A phenylalanine in a loop near the C-terminus of Escherichia coli protein YkgV offers a broad aromatic surface, and the 94-residue minibinder studied here starts with two helices gathered around it.

Target sequence: MSAFKLPDTSQSQLISTAELAKIISYKSQTIRKWLCQDKLPEGLPRPKQINGRHYWLRKDVLDFIDTFSVRESL

Starting binder: NDEEDSEGYASPALQRYLVDRIRRELNLFIDLLVEKFGLSPEERRELEEMVDRFIEEFERNPPRNFLAYLRRFKRDLREMKRFVKRVMRRRAQQ

Backbone model:
Amino acid sequence: MSAFKLPDTSQSQLISTAELAKIISYKSQTIRKWLCQDKLPEGLPRPKQINGRHYWLRKDVLDFIDTFSVRESL
Amino acid sequence: NDEEDSEGYASPALQRYLVDRIRRELNLFIDLLVEKFGLSPEERRELEEMVDRFIEEFERNPPRNFLAYLRRFKRDLREMKRFVKRVMRRRAQQ
């Protein structure tokens, strides 16, 4: 089974808002709006702030996009 | 709405990953439904045809973003469950 590979962010285990937007196919403004309103989608934890910028752990982003499961649907 | 939240369609890499994952989960769901409800080979084939149509729709009309993929996946699961409920209802009436 082939795992999803994030775009080349080889410098960091941290994913910026702009990088996340590309990964999940949203505008950066939409993600900033979610943050401002404290309405992040279920399964996406709040980011760290480093020097005033928001970053997610790479692991958390991968876990978020891998949320499909049928076992709870029975 | 999806157009206001996204500039375009999901990247080809995200599309391929999500459609492949969804296909595998929906096929697993068929196995689980067949086992849990004792579905016949014909009823299994009907579910397989439903999944084929779901996947064709993902490919023909791709969702714009990740949450749109998730929403359609959940809708498809509900349709498969509704089919099984119809089967069970028909059996109870016999």
């Amino acid at each position: 089974m082939s795992a999803f590979k994030l775009p080349d962010t080889s410098q960091s285990q941290l994913i910026s808002t702009a990088e996340l937007a590309k990964i999940i196919s949203y505008k950066s403004q939409t993600i900033r709006k979610w943050l401002c309103q404290d309405k992040l989608p279920e399964g996406l934890p709040r980011p760290k702030q480093i020097n005033g910028r928001h970053y997610w752990l790479r692991k958390d982003v991968l876990d978020f996009i891998d949320t499909f499961s049928v076992r709870e649907s029975l | 709405n999806d157009e206001e939240d996204s500039e375009g369609y999901a990247s080809p890499a995200l599309q391929r990953y999500l459609v492949d994952r969804i296909r595998r989960e929906l096929n697993l769901f068929i196995d689980l439904l067949v086992e849990k409800f004792g579905l016949s080979p014909e009823e299994r084939r009907e579910l397989e045809e439903m999944v084929d149509r779901f996947i064709e729709e993902f490919e023909r009309n791709p969702p714009r973003n990740f949450l749109a993929y998730l929403r359609r996946f959940k809708r498809d699961l509900r349709e498969m469950k509704r089919f099984v409920k119809r089967v069970m209802r028909r059996r109870a009436q016999q």

None of these binders has been made or assayed, so every structure and binding effect is a prediction.

Residues belong to the binder unless marked as the target's. The phenylalanine, target F68, meets L18, R21, I22 and E25 of helix 1 and F66, L70 and F73 of helix 3, while binder loops run along target S25 to K27. Each mutant is compared with the parent sequence, the best design up to that point.

## Mutant 1

What does L14R/I22V/L32Y/F66M do? Predicted affinity decreases sharply. In the parent sequence, L14 rests on target F4 and I24, I22 on target F68, and L32 on target L74, while F66 nestles among target I24, F64, I65 and F68. The mutant cannot be placed reliably. Adding charge and removing an aromatic ring plausibly disrupts this nonpolar packing, though no single mutation can be blamed.

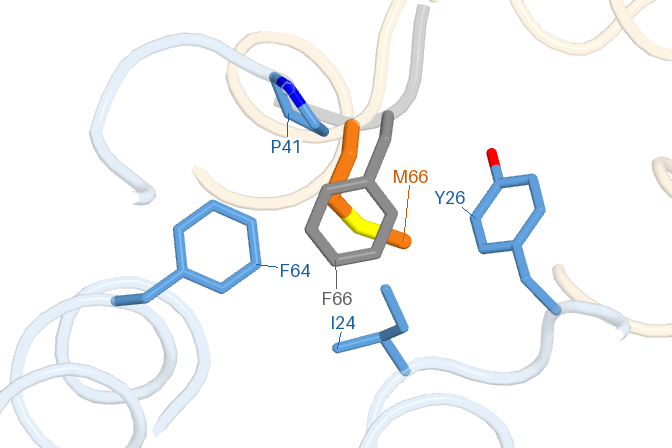
F66M near target I24, Y26, P41 and F64, with the old binder laid onto the new pose (old side chain gray, new orange, target residues blue). These views use one predicted model apiece and draw its polar contacts as dashes; a bond that most other predictions lack is treated as absent in the text.

## Mutant 2

How does L14D/E25Q/F66L fare? The calculation disfavors it and finds no dependable binding arrangement. E25 originally lies against target F68 and hydrogen-bonds to the backbone of target V70. Glutamine could preserve that bond, so the likelier costs are a carboxylate at nonpolar position 14 and a smaller side chain at 66.

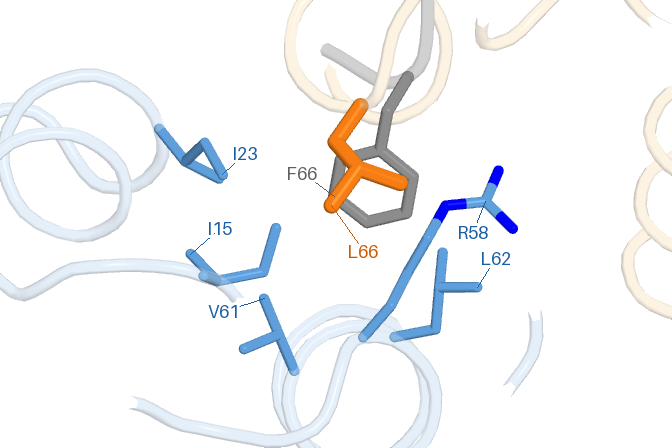
F66L with target I15, I23, R58, V61 and L62, the old binder overlaid on the new pose.

## Mutant 3

What follows from S6A/N65G/F66Y/L70V? Predicted affinity is lower. In the loops, A6 loses serine's hydrogen bond to the target S25 backbone, and G65 loses asparagine's bond to target Y26. Y66 gains a bond to the target F64 backbone but leaves target F68, which V70 still touches. The new bond may not repay these losses.

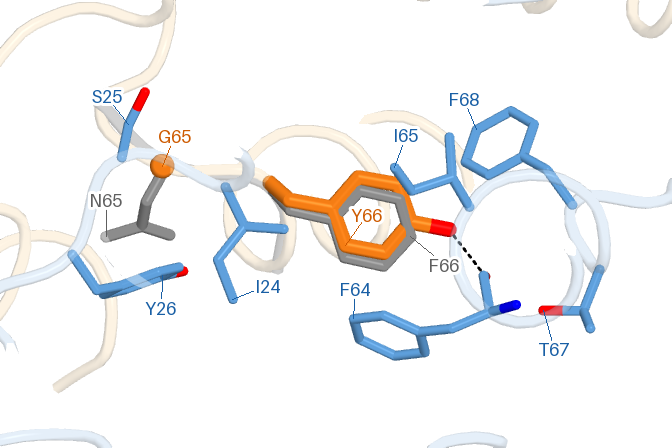
N65G/F66Y beside target I24, Y26, F64 and F68.

## Mutant 4

Does F29L/N65S/F66Y help or hurt? The predicted effect is negative. In helix 1, the smaller L29 keeps target V70 and L74 but no longer reaches target S73. S65 preserves the hydrogen bond to target Y26. Y66 bonds to target F64 and T67 but gives up its backbone pairing with target I24, suggesting that the added hydroxyl shifts how this residue sits.

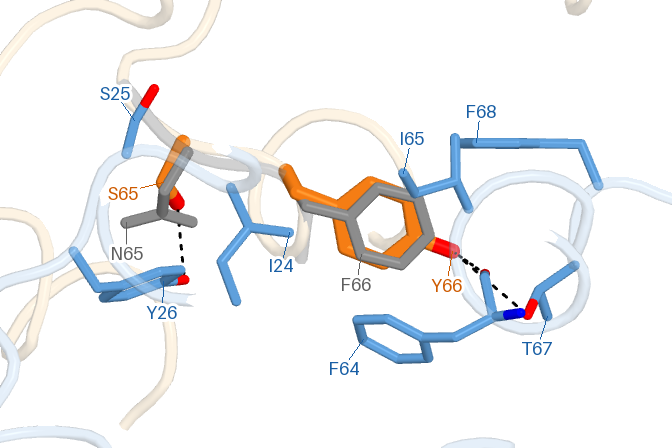
N65S/F66Y among target I24, Y26, F64, T67 and F68.

## Mutant 5

What happens with E3W/L14Y/E25M? Predicted affinity is much lower, and no trustworthy complex emerges. Loop residue E3 only grazed target K27, so it had little to lose. More plausibly, tyrosine fits poorly where L14 met target F4 and I24, or methionine fails to replace the bond from E25 to target V70.

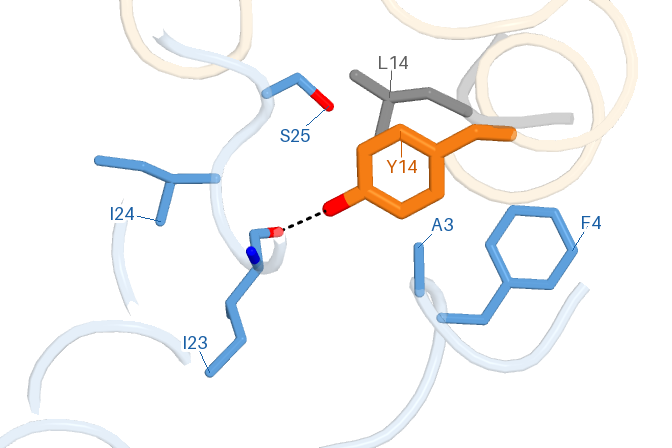
L14Y near target F4, I23 and I24, with the old binder superimposed on the new pose.

## Mutant 6

How does R21M/E25K/L77H compare? It is strongly disfavored by the calculation, which leaves its placement uncertain. R21 had formed a salt bridge with target D66 and a hydrogen bond to the target F68 backbone, and methionine's side chain can supply neither. E25K reverses a nearby charge, while L77 in helix 3 had only brushed target V70 and S73. Disrupting the polar contacts of helix 1 is a reasonable explanation.

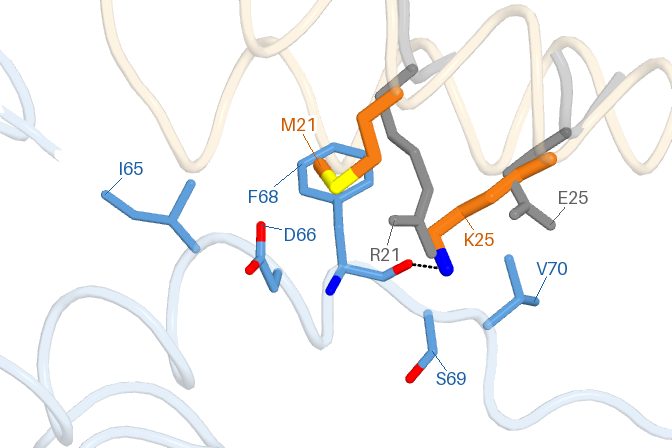
R21M/E25K with target D66, F68 and V70.

## Mutant 7

What is the effect of A10L/A13E/N65P? Predicted affinity increases greatly, and this becomes the parent sequence. Loop position 10 trades a backbone hydrogen bond to target S25 for leucine packing against target I24. P65 stays against target S25 and Y26 without asparagine's hydrogen bond, and E13, like alanine, hardly reaches target F4. Nearby, L67, Y69 and L70 pick up target F64, F68 and T67, respectively. Extra nonpolar burial and a stiffer entry into helix 3 may both contribute, but their effects are not separated.

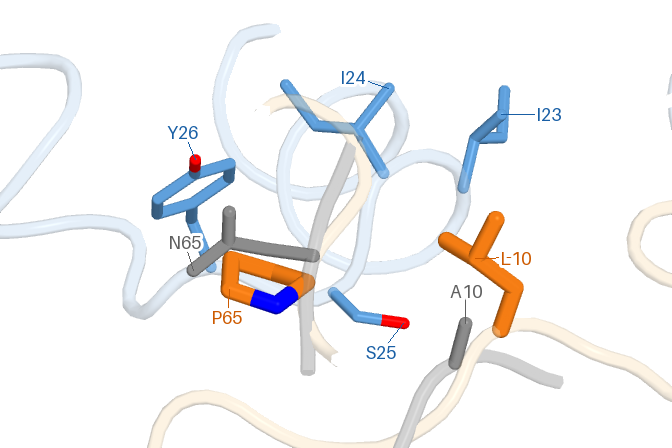
A10L/N65P alongside target I23, I24, S25 and Y26.

## Mutant 8

Where does S6A/F29L/P65G/F66H lead? It is expected to reduce affinity. A6 gains contact with target Y26, but L29 loses target S73, and G65 only skims the loop that proline lay against. H66 keeps phenylalanine's partners and adds a bond to the target F64 backbone. The cost may lie in glycine's flexibility and a more polar ring in nonpolar surroundings.

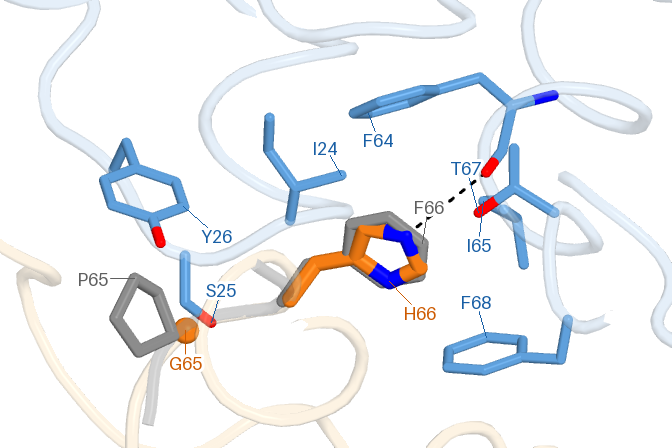
P65G/F66H with target I24, Y26, F64 and F68.

## Mutant 9

What comes of G8H/I22M/F66E/L67V? The predicted effect is strongly negative, with no reliable bound structure. G8 had minimal contact with target S25, whereas I22 touched target F68 and L67 spanned target Y26, W34, P41 and F64. Shortening L67 while putting a charge in the hydrophobic site of F66 probably undermines the seating of helix 3.

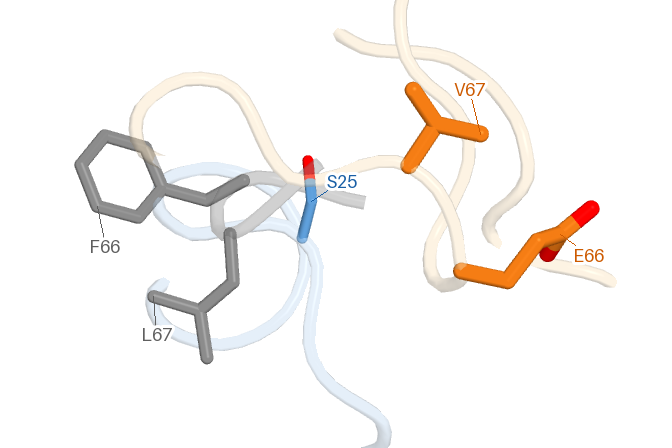
F66E/L67V and target S25, with the old binder laid onto the new pose.

## Mutant 10

How does E13L/Y17F/R21W/F66I turn out? Predicted affinity decreases steeply. The binder adopts a different pose in which none of the mutated residues holds a lasting contact. Y17 and R21 lose the groups that bonded to target D66, and position 66 loses its ring, which together may explain the move.

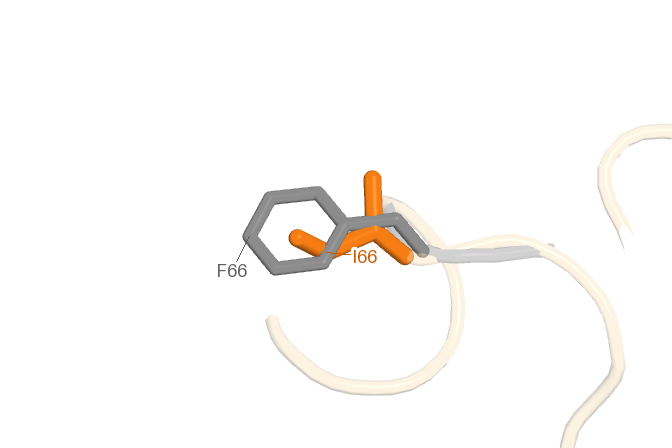
F66I, with the old binder overlaid on the new pose and no target residue close enough to draw.

## Mutant 11

What does I22F/R24F/L67F change? Predicted affinity is far lower. F22 still meets target F68 and F24 settles against target M1, but F67 lacks leucine's contact with target W34. Target F68 also loses its packing with L18 and its hydrogen bond from R21. The bulky rings may crowd the interface, although the contacts only partly explain so large a drop.

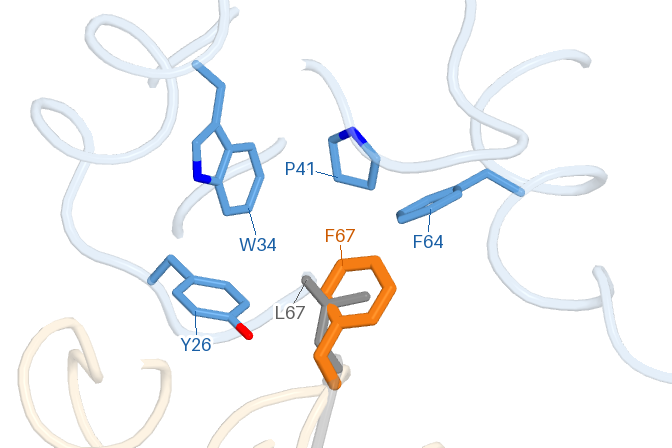
L67F beside target Y26, W34, P41 and F64.

## Mutant 12

Does E7S/Y9H/P65T help or hurt? The predicted effect is slightly positive, making this the parent sequence. Where E7 simply leaned on target Y26, S7 also hydrogen-bonds to the backbone of target S25 and Y26. H9 gains a backbone bond to target S25, and T65 offers target Y26 a hydrogen bond that proline lacked. Closer polar pairing between the loops may account for the gain.

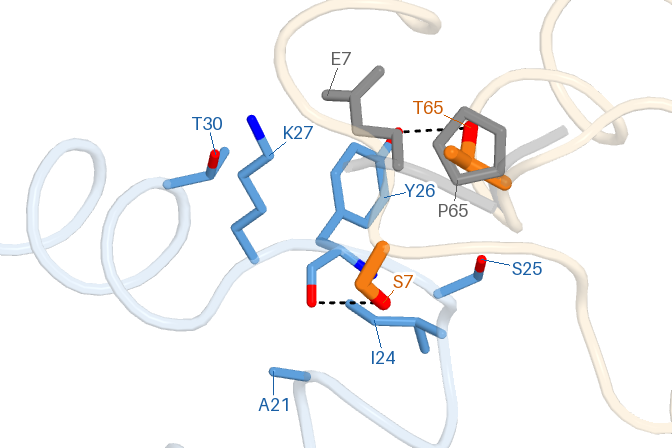
E7S/P65T near target S25, Y26 and K27.

## Mutant 13

How does S7E/E59R/T65P/L70V fare? It is slightly favored by the calculation and becomes the parent sequence. E7 keeps the backbone pairing with target S25, and P65 drops threonine's hydrogen bond to target Y26 as L67 gains one through its backbone. V70 holds target F68 but releases target T67. Position 59, in helix 2, has no stable target contact before or after. The contacts do not clearly explain the gain, and the reversions suggest that positions 7 and 65 allow alternatives.

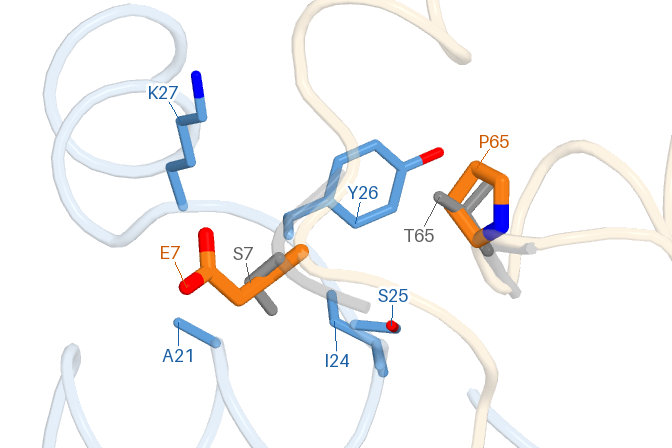
S7E/T65P with target I24, S25, Y26 and K27.

## Mutant 14

What happens with L10F/I22L/E25Q? Predicted affinity decreases. F10 retains leucine's contacts with target I24 and S25, and Q25 still bonds to the target V70 backbone. However, neither L22 nor Q25 maintains its predecessor's packing against target F68, so poorer coverage of that ring is a plausible cause.

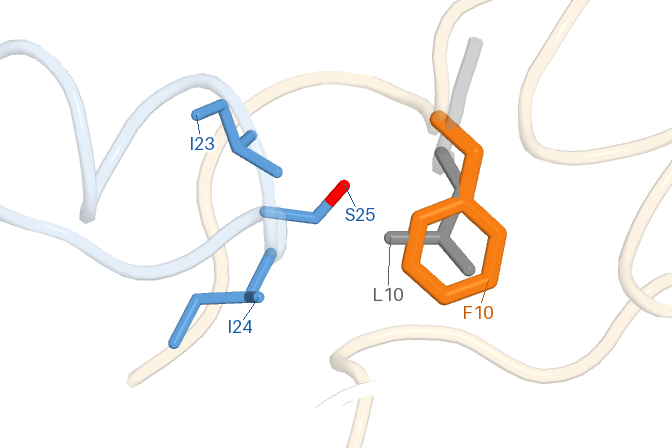
L10F next to target I23, I24 and S25.

## Mutant 15

What is the effect of E7Y/R21F/E25I? It is expected to reduce affinity. The binder sits differently, and none of the new side chains engages the target consistently. Gone are the bonds from E7 to target S25, R21 to target D66 and F68, and E25 to target V70. Nonpolar bulk apparently cannot stand in for these directional interactions.

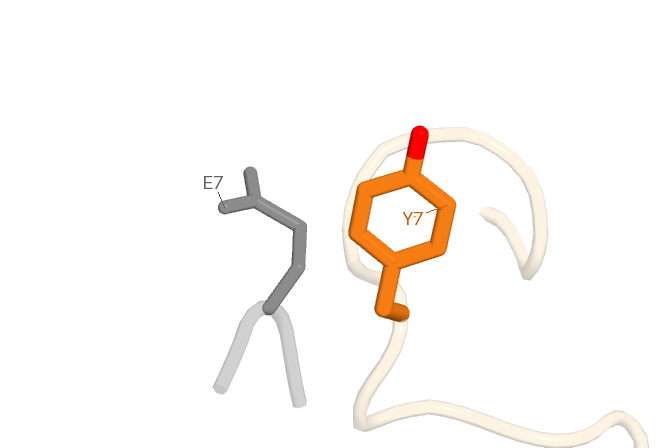
E7Y, with the old binder superimposed on the new pose and no target residue near enough to show.

## What the target asks of a binder

The best design is mutant 13, which carries Y9H/A10L/A13E/E59R/N65P/L70V and has much higher predicted affinity than the starting binder.

Final binder: NDEEDSEGHLSPELQRYLVDRIRRELNLFIDLLVEKFGLSPEERRELEEMVDRFIEEFRRNPPRPFLAYVRRFKRDLREMKRFVKRVMRRRAQQ

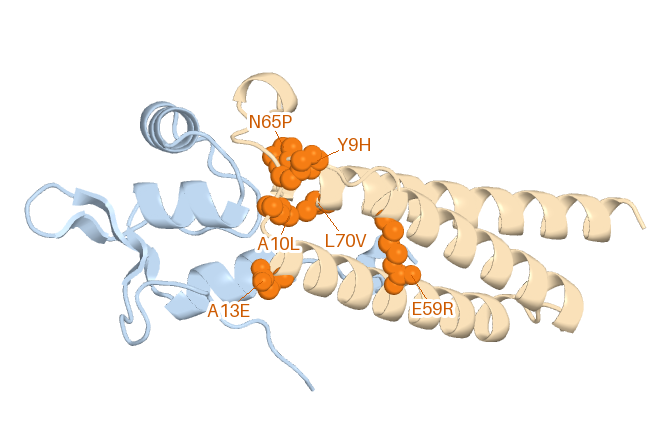
The final complex, with the target pale blue, the binder pale orange and side chains that differ from the start as orange spheres.

The predictions favor a close hydrophobic fit around target F68, supplied by L18, I22, F66, Y69, V70 and F73. On either side, L14 and L67 cover further nonpolar patches, and L28, F29 and L32 hold the target's C-terminal stretch. The favored designs also keep polar anchors: Y17 and R21 for target D66, and E25 for the target V70 backbone.

The modelled gains come with mutations in the loops facing target I24 to K27, including leucine at 10 and proline or threonine at 65. Every mutant that replaces L14, R21, I22, E25, F29, F66 or L67, or puts glycine at 65, is disfavored, although these mutations always come in combination. The predictions therefore favor keeping phenylalanine at 66, avoiding charge or extra bulk in the hydrophobic core of the interface, preserving the polar anchors, and refining the loops.